User: The target is copper resistance protein CopB from Alphaproteobacteria, possibly a single domain: MESAEVQALYSRAVGVYTDLQVGVRQDVEPYGRTYATVGFESLLPYWFDVEGAAFLSTKGDLLARLEGTYDLRLTNRLILQPRAELNFAAQSTPETRTGSGLSNAELGLRLRYEIRREFAPYIGVSWDRKAGKTADYARARGEDIEATSVVVGIKAFF

The starting nanobody is: QVQLVESGGGLVQAGGSLRLSCAASGRGFSIIATGWFRQAPGKERDIVAAIRDGTDYTYYADSVKGRFTISRDNAKNTVYLQMNSLKPEDTAVYYCNAIVPYYSSGEKYDSWGQGTQVTVSS

Predicted structure:
Amino acid sequence: MESAEVQALYSRAVGVYTDLQVGVRQDVEPYGRTYATVGFESLLPYWFDVEGAAFLSTKGDLLARLEGTYDLRLTNRLILQPRAELNFAAQSTPETRTGSGLSNAELGLRLRYEIRREFAPYIGVSWDRKAGKTADYARARGEDIEATSVVVGIKAFF
Amino acid sequence: QVQLVESGGGLVQAGGSLRLSCAASGRGFSIIATGWFRQAPGKERDIVAAIRDGTDYTYYADSVKGRFTISRDNAKNTVYLQMNSLKPEDTAVYYCNAIVPYYSSGEKYDSWGQGTQVTVSS
Repeated sequence: MESAEVQALYSRAVGVYTDLQVGVRQDVEPYGRTYATVGFESLLPYWFDVEGAAFLSTKGDLLARLEGTYDLRLTNRLILQPRAELNFAAQSTPETRTGSGLSNAELGLRLRYEIRREFAPYIGVSWDRKAGKTADYARARGEDIEATSVVVGIKAFF
Repeated sequence: QVQLVESGGGLVQAGGSLRLSCAASGRGFSIIATGWFRQAPGKERDIVAAIRDGTDYTYYADSVKGRFTISRDNAKNTVYLQMNSLKPEDTAVYYCNAIVPYYSSGEKYDSWGQGTQVTVSS
């Protein structure tokens, strides 16, 4: 499954460890769809990074996403990062092949090496699974409902 | 990289007061939030109080509300925890934690101090 989305968010402190976010999300593939976005990012005890968001499209689709990550620092430079993401929809939308309820889940584990804090290559594994009616739409098109991938990337900031 | 040094711990009788200090130092850093955590023997490290830099936002655990006050001196890069009406159950090692931004990009990391012992006798 290939999809692409871009978000532009403003983030504002609403608590010691919590930010409220507002903005827009633009899905590019496979369908162009625009959503108003409201969300939050919070660091929970033991520095669990939790993000949640709700998305409302111009066509009335309501989606939600929950994400969690945790940076387990093995050494000063080596970080093991478990990751999880859940996506939900309030309604079924055949046009986007999205079913109501839980649409998909992703679990991941990345090993990152911080050459510098702002430059860190990583390698990892990712498991993604479609659920419910979203999986039914995928099966009807002859698509797999789950995938396991090796991921490689660079975490960079400037 | 930021270093945190706690001070102000000690032995005090129940009903007494202590003021803990968390001094931050380092090169080219800023702090998003500073928190005090405590760990009693055989227990997990729990949040006590926290303050968001540049705001009036504070957090207090229910067990310390009304007795503890967190504050910040920006000139000294120091966060204080004023502990009044201390109880024996406040006995623990108190740790300072800072959330530090990489940039304005939203990426964050934390730093911990070494801890300071607070003992409240009955």

Where do they meet?

Reply: All structures and outcomes here are computed predictions, so real binding may differ. Numbering is sequential along each chain.

The binder's CDR2, helped by A33, I47 and I99, covers the target's A13–D19 stretch. CDR3 reaches target E41, W47, R117 and the terminal F157 and F158. Each step modifies the best design so far, called the reference.

User: What does R52K/S105K do?

Reply: It underperforms badly in silico, with no reliable placement. In CDR2, R52 had hydrogen-bonded to the target backbone at G15 and V16 and paired with D19, while CDR3's S105 had no steady partner. Lysine may be unable to reproduce arginine's network, but neither substitution is tested alone.

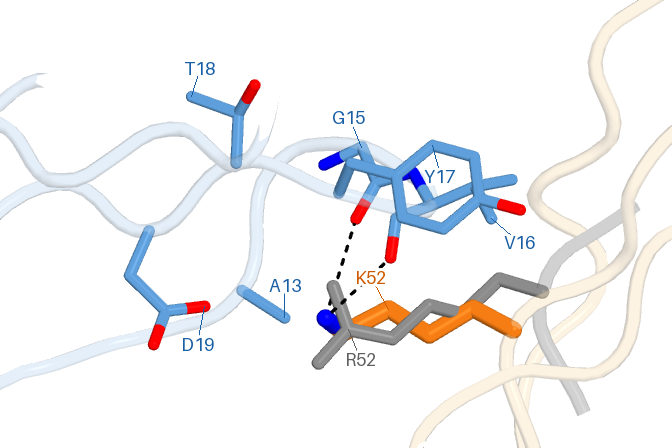
R52K beside target G15, V16 and D19, with the old side chain gray, the new orange and the target blue. Dashes in these pictures mark polar contacts in a single prediction; the text goes by what most predictions agree on, which may be fewer bonds.

User: And Y57F/P101R?

Reply: The modelled interface improves greatly, making this the reference. Without its hydroxyl, CDR2's F57 still lies along target A13–V16, and CDR3's R101, like the proline, has no steady partner. Binder Q1 gains target F157 and binder S104 hydrogen-bonds to the F158 backbone, while binder D110 and W112 leave target W47. Removing proline may let CDR3 resettle, though either substitution could be responsible.

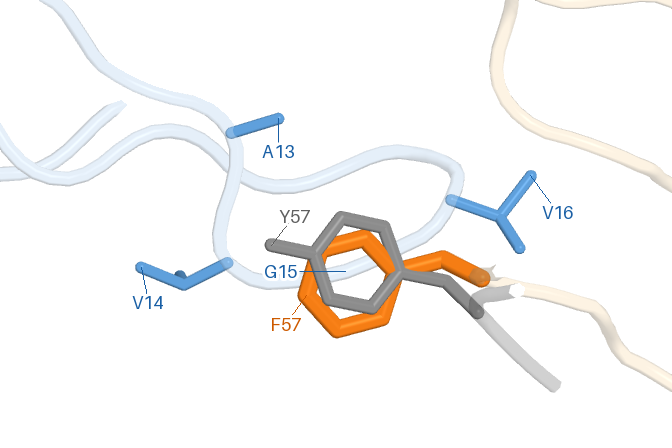
Y57F beside target A13–V16.

User: What about N97R/I99V in CDR3?

Reply: It outperforms the reference in silico and replaces it. N97 only grazed target W47, whereas the longer R97 hydrogen-bonds to the Y46 backbone. The smaller V99 keeps target L43 but releases W47. Binder R101 now forms a salt bridge with target E41, and binder I47 shifts from target Y17 to Y46. The new polar links plausibly outweigh the losses, which include binder R52's bond to V16.

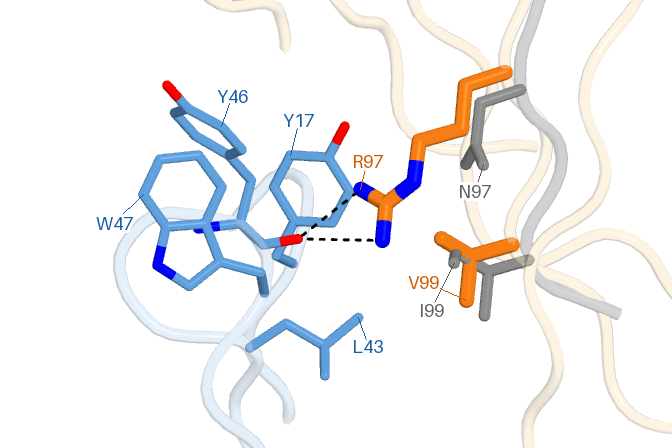
N97R/I99V near target L43, Y46 and W47.

User: How does Y102L/S105N fare?

Reply: The modelled interface deteriorates. In CDR3, L102 still meets target F157, but N105 loses serine's contact with that ring, and neighbouring S104 loses its hydrogen bond to target F158. The loop may fit the target's tail less closely.

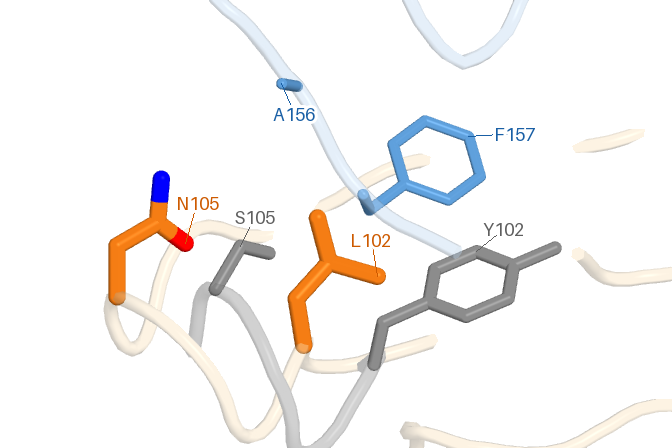
Y102L/S105N beside target A156 and F157.

User: And S104T/D110Y, also in CDR3?

Reply: It underperforms by a wide margin in silico. T104 merely brushes the target's tail, losing serine's bond to F158. Y110 reaches target L43 but gives up a backbone hydrogen bond to R117. Either lost bond could matter.

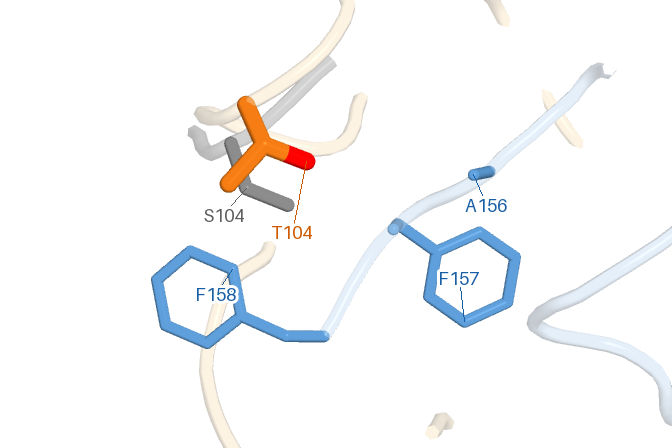
S104T beside target A156–F158.

User: What happens with R97Y/D110P?

Reply: This pair underperforms in silico. Y97 preserves the bond to target Y46, while P110 loses the one to R117. Proline lacks an amide hydrogen and restricts the backbone, making it the likelier cause, although arginine's charge also disappears.

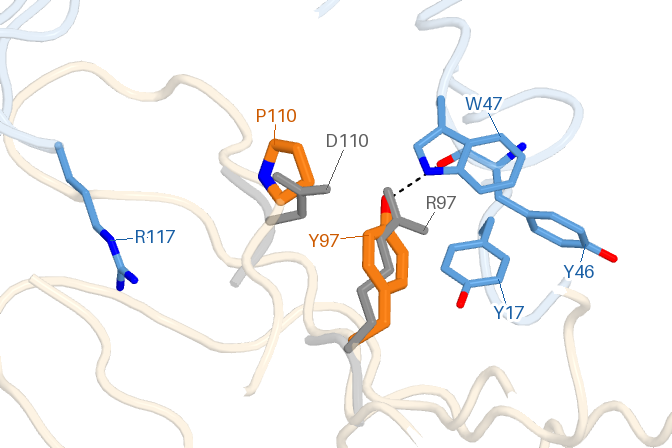
R97Y/D110P near target Y46, W47 and R117.

User: And R101Q/E107L?

Reply: The modelled interface deteriorates sharply, and the binder's position becomes uncertain. These CDR3 residues had formed salt bridges, R101 with target E41 and E107 with target K155. Neutral replacements cannot, suggesting that charge pairing helps locate the loop.

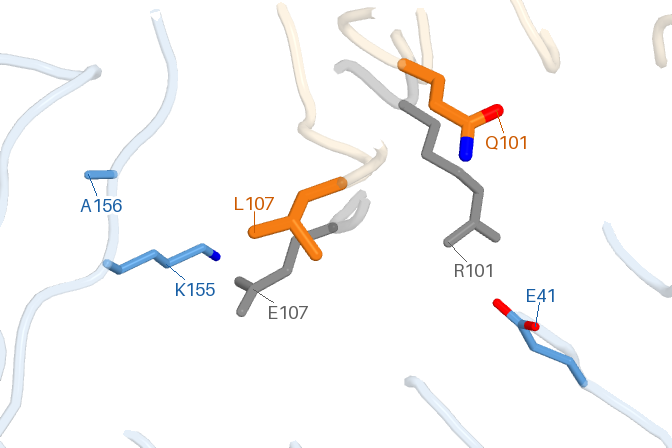
R101Q/E107L laid onto the earlier design's pose, near target E41 and K155.

User: What does Y102D/D110N give?

Reply: It heavily underperforms in silico. D102 loses target F157, N110 loses target R117, and binder R101's bridge to E41 breaks. Aspartate is probably a poor partner for an aromatic surface, though its effect is not isolated.

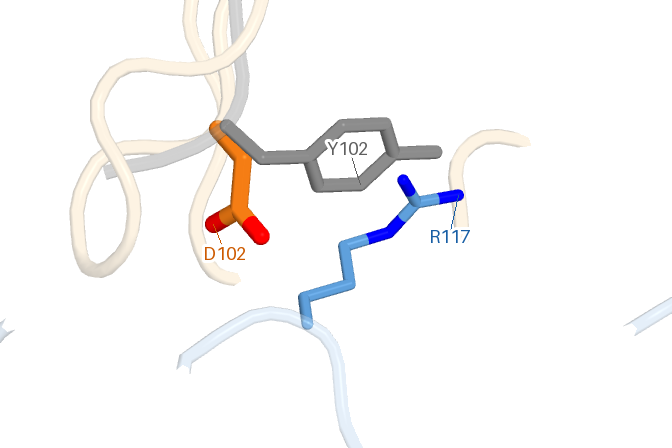
Y102D with target R117, the old binder laid onto the new pose.

User: How about A33Q/Y109S?

Reply: The modelled interface deteriorates markedly. CDR1's Q33 keeps target Y17. CDR3's S109 retains target F157 and bonds to R117, but leaves K155. Binder I47 and R97 also lose target Y46, though new contacts form elsewhere. Added bulk at 33 or the missing ring at 109 may shift the binder.

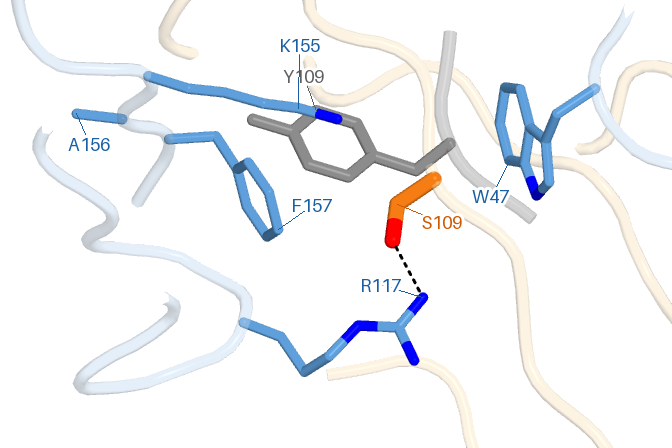
Y109S near target R117, K155 and F157.

User: And T58W/S104W?

Reply: In silico, it underperforms severely. Position 58 in CDR2 only skims target V16 either way, and W104 keeps serine's contact and hydrogen bond with target F158. The contacts do not explain the drop.

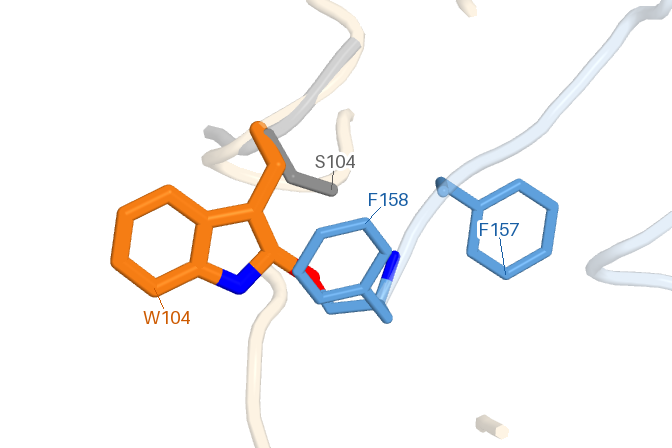
S104W beside target F157 and F158.

User: What about S105N/E107K?

Reply: The modelled interface deteriorates greatly, leaving no dependable arrangement. S105 had rested against target F157, and E107 had paired with target K155. The reversed charge probably repels that lysine, though N105 may contribute.

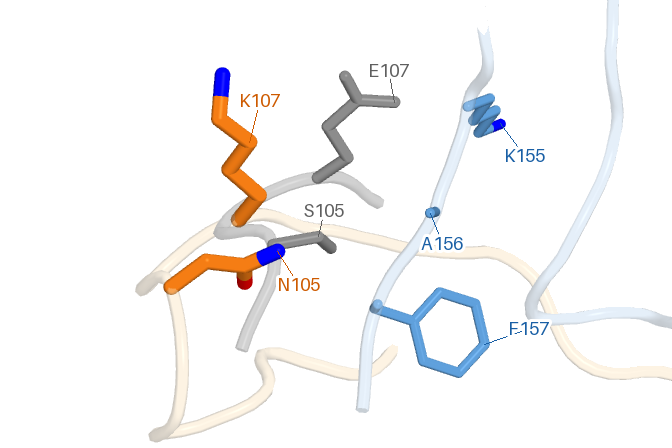
S105N/E107K near target K155–F157.

User: How does R52M/Y102T do?

Reply: It underperforms drastically in silico and cannot be placed with confidence. Methionine cannot supply R52's salt bridge to target D19 or its bonds to the G15 and T18 backbone. Threonine offers target F157 less surface than tyrosine. Both ends of the interface may suffer.

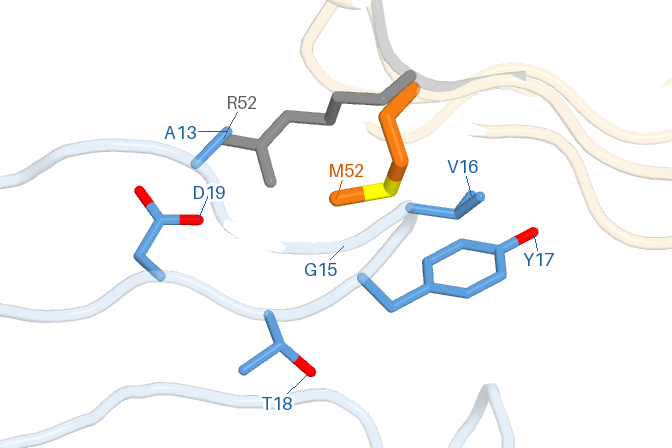
R52M laid onto the earlier design's pose, near target G15, T18 and D19.

User: And A50V/S105T?

Reply: Here the modelled interface deteriorates. CDR2's V50 meets target V16 instead of Y17, while T105 trades target F157 for A156 and F158, bonding to the A156 backbone. Despite further CDR3 gains, binder A33 loses target Y17 and binder R97 loses target Y46. Valine's bulk may displace this face of the binder.

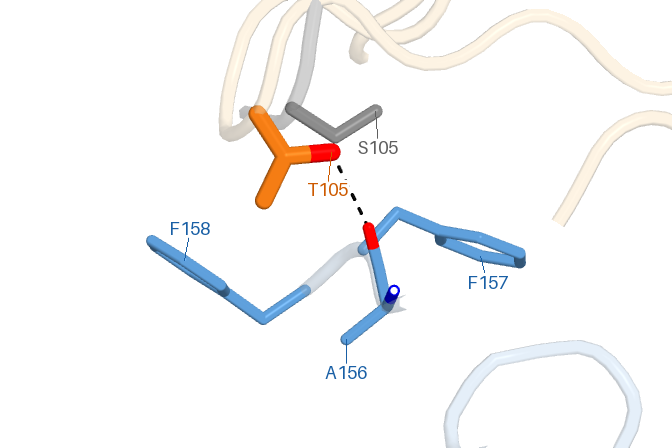
S105T beside target A156–F158.

User: What comes of S104W/Y109F?

Reply: It substantially underperforms in silico. F109 keeps target K155 and F157. W104 touches target F157 and F158 but lacks serine's hydrogen bond, and binder Q1 leaves F157. The earlier W104 variant kept that bond and also fared poorly, so bulk is a more consistent explanation, though unproven.

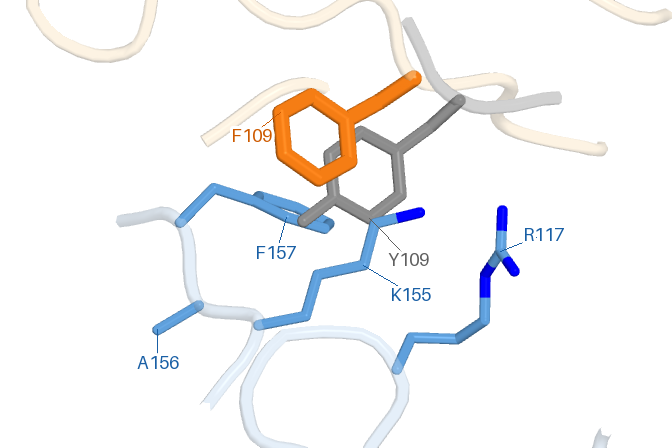
Y109F near target K155 and F157.

User: And F57Y/Y59H in CDR2?

Reply: It underperforms the reference in silico. Y57 adds target A13 to its contacts. Y59 had scarcely reached target V16, whereas H59 meets Y17, which loses binder A33 and A50. That exchange may be unfavorable despite new CDR3 contacts, but the restored hydroxyl could also matter.

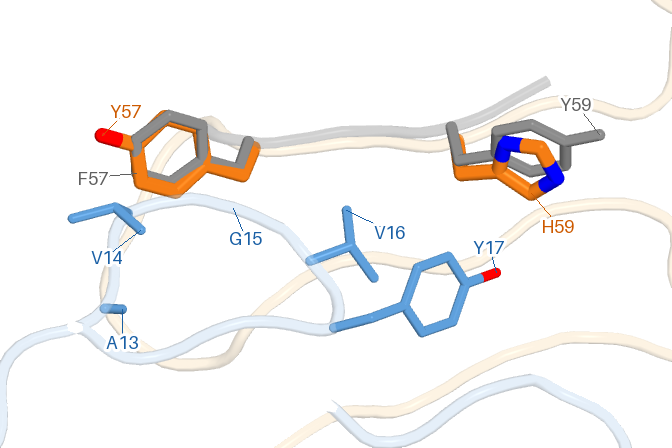
F57Y/Y59H beside target A13–Y17.

User: Which design is best overall?

Reply: The one carrying Y57F/N97R/I99V/P101R, which far outperforms the start in silico and has a confidently predicted interface: QVQLVESGGGLVQAGGSLRLSCAASGRGFSIIATGWFRQAPGKERDIVAAIRDGTDFTYYADSVKGRFTISRDNAKNTVYLQMNSLKPEDTAVYYCRAVVRYYSSGEKYDSWGQGTQVTVSS

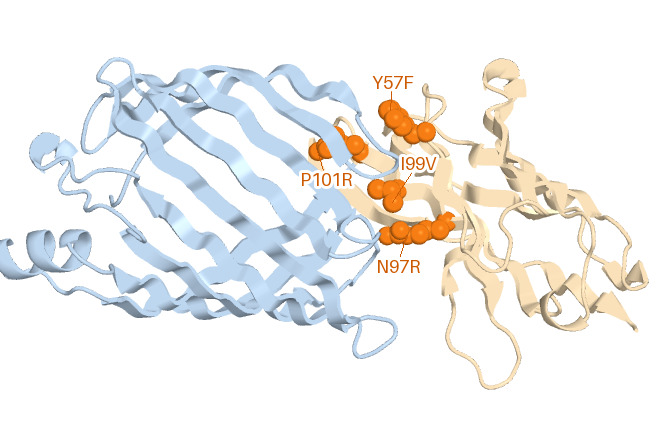
The final complex, target pale blue and binder pale orange, with side chains that differ from the start as orange spheres.

User: What does this target want from a binder?

Reply: Substitutions come in pairs here, so individual preferences are inferred. Around the target's A13–D19 stretch, the predictions favor binder R52 for backbone bonds and charge pairing, phenylalanine at 57, and small alanines at 33 and 50 against target Y17. Framework F37 and I47 meet target Y46, with binder R97 bonding to its backbone and a compact hydrophobic V99 against target L43.

In CDR3, they favor complementary charges: R101 and K108 facing target E41, K108 also reaching D49, and E107 facing K155. The target's F157–F158 tail suits aromatic binder residues at 102 and 109 and small serines at 104 and 105, while binder D110 keeps a backbone bond to target R117.

The predictions disfavor replacing R52, neutralizing or reversing the paired charges, enlarging the small residues, and gaining new contacts at the expense of those around target Y17 and Y46.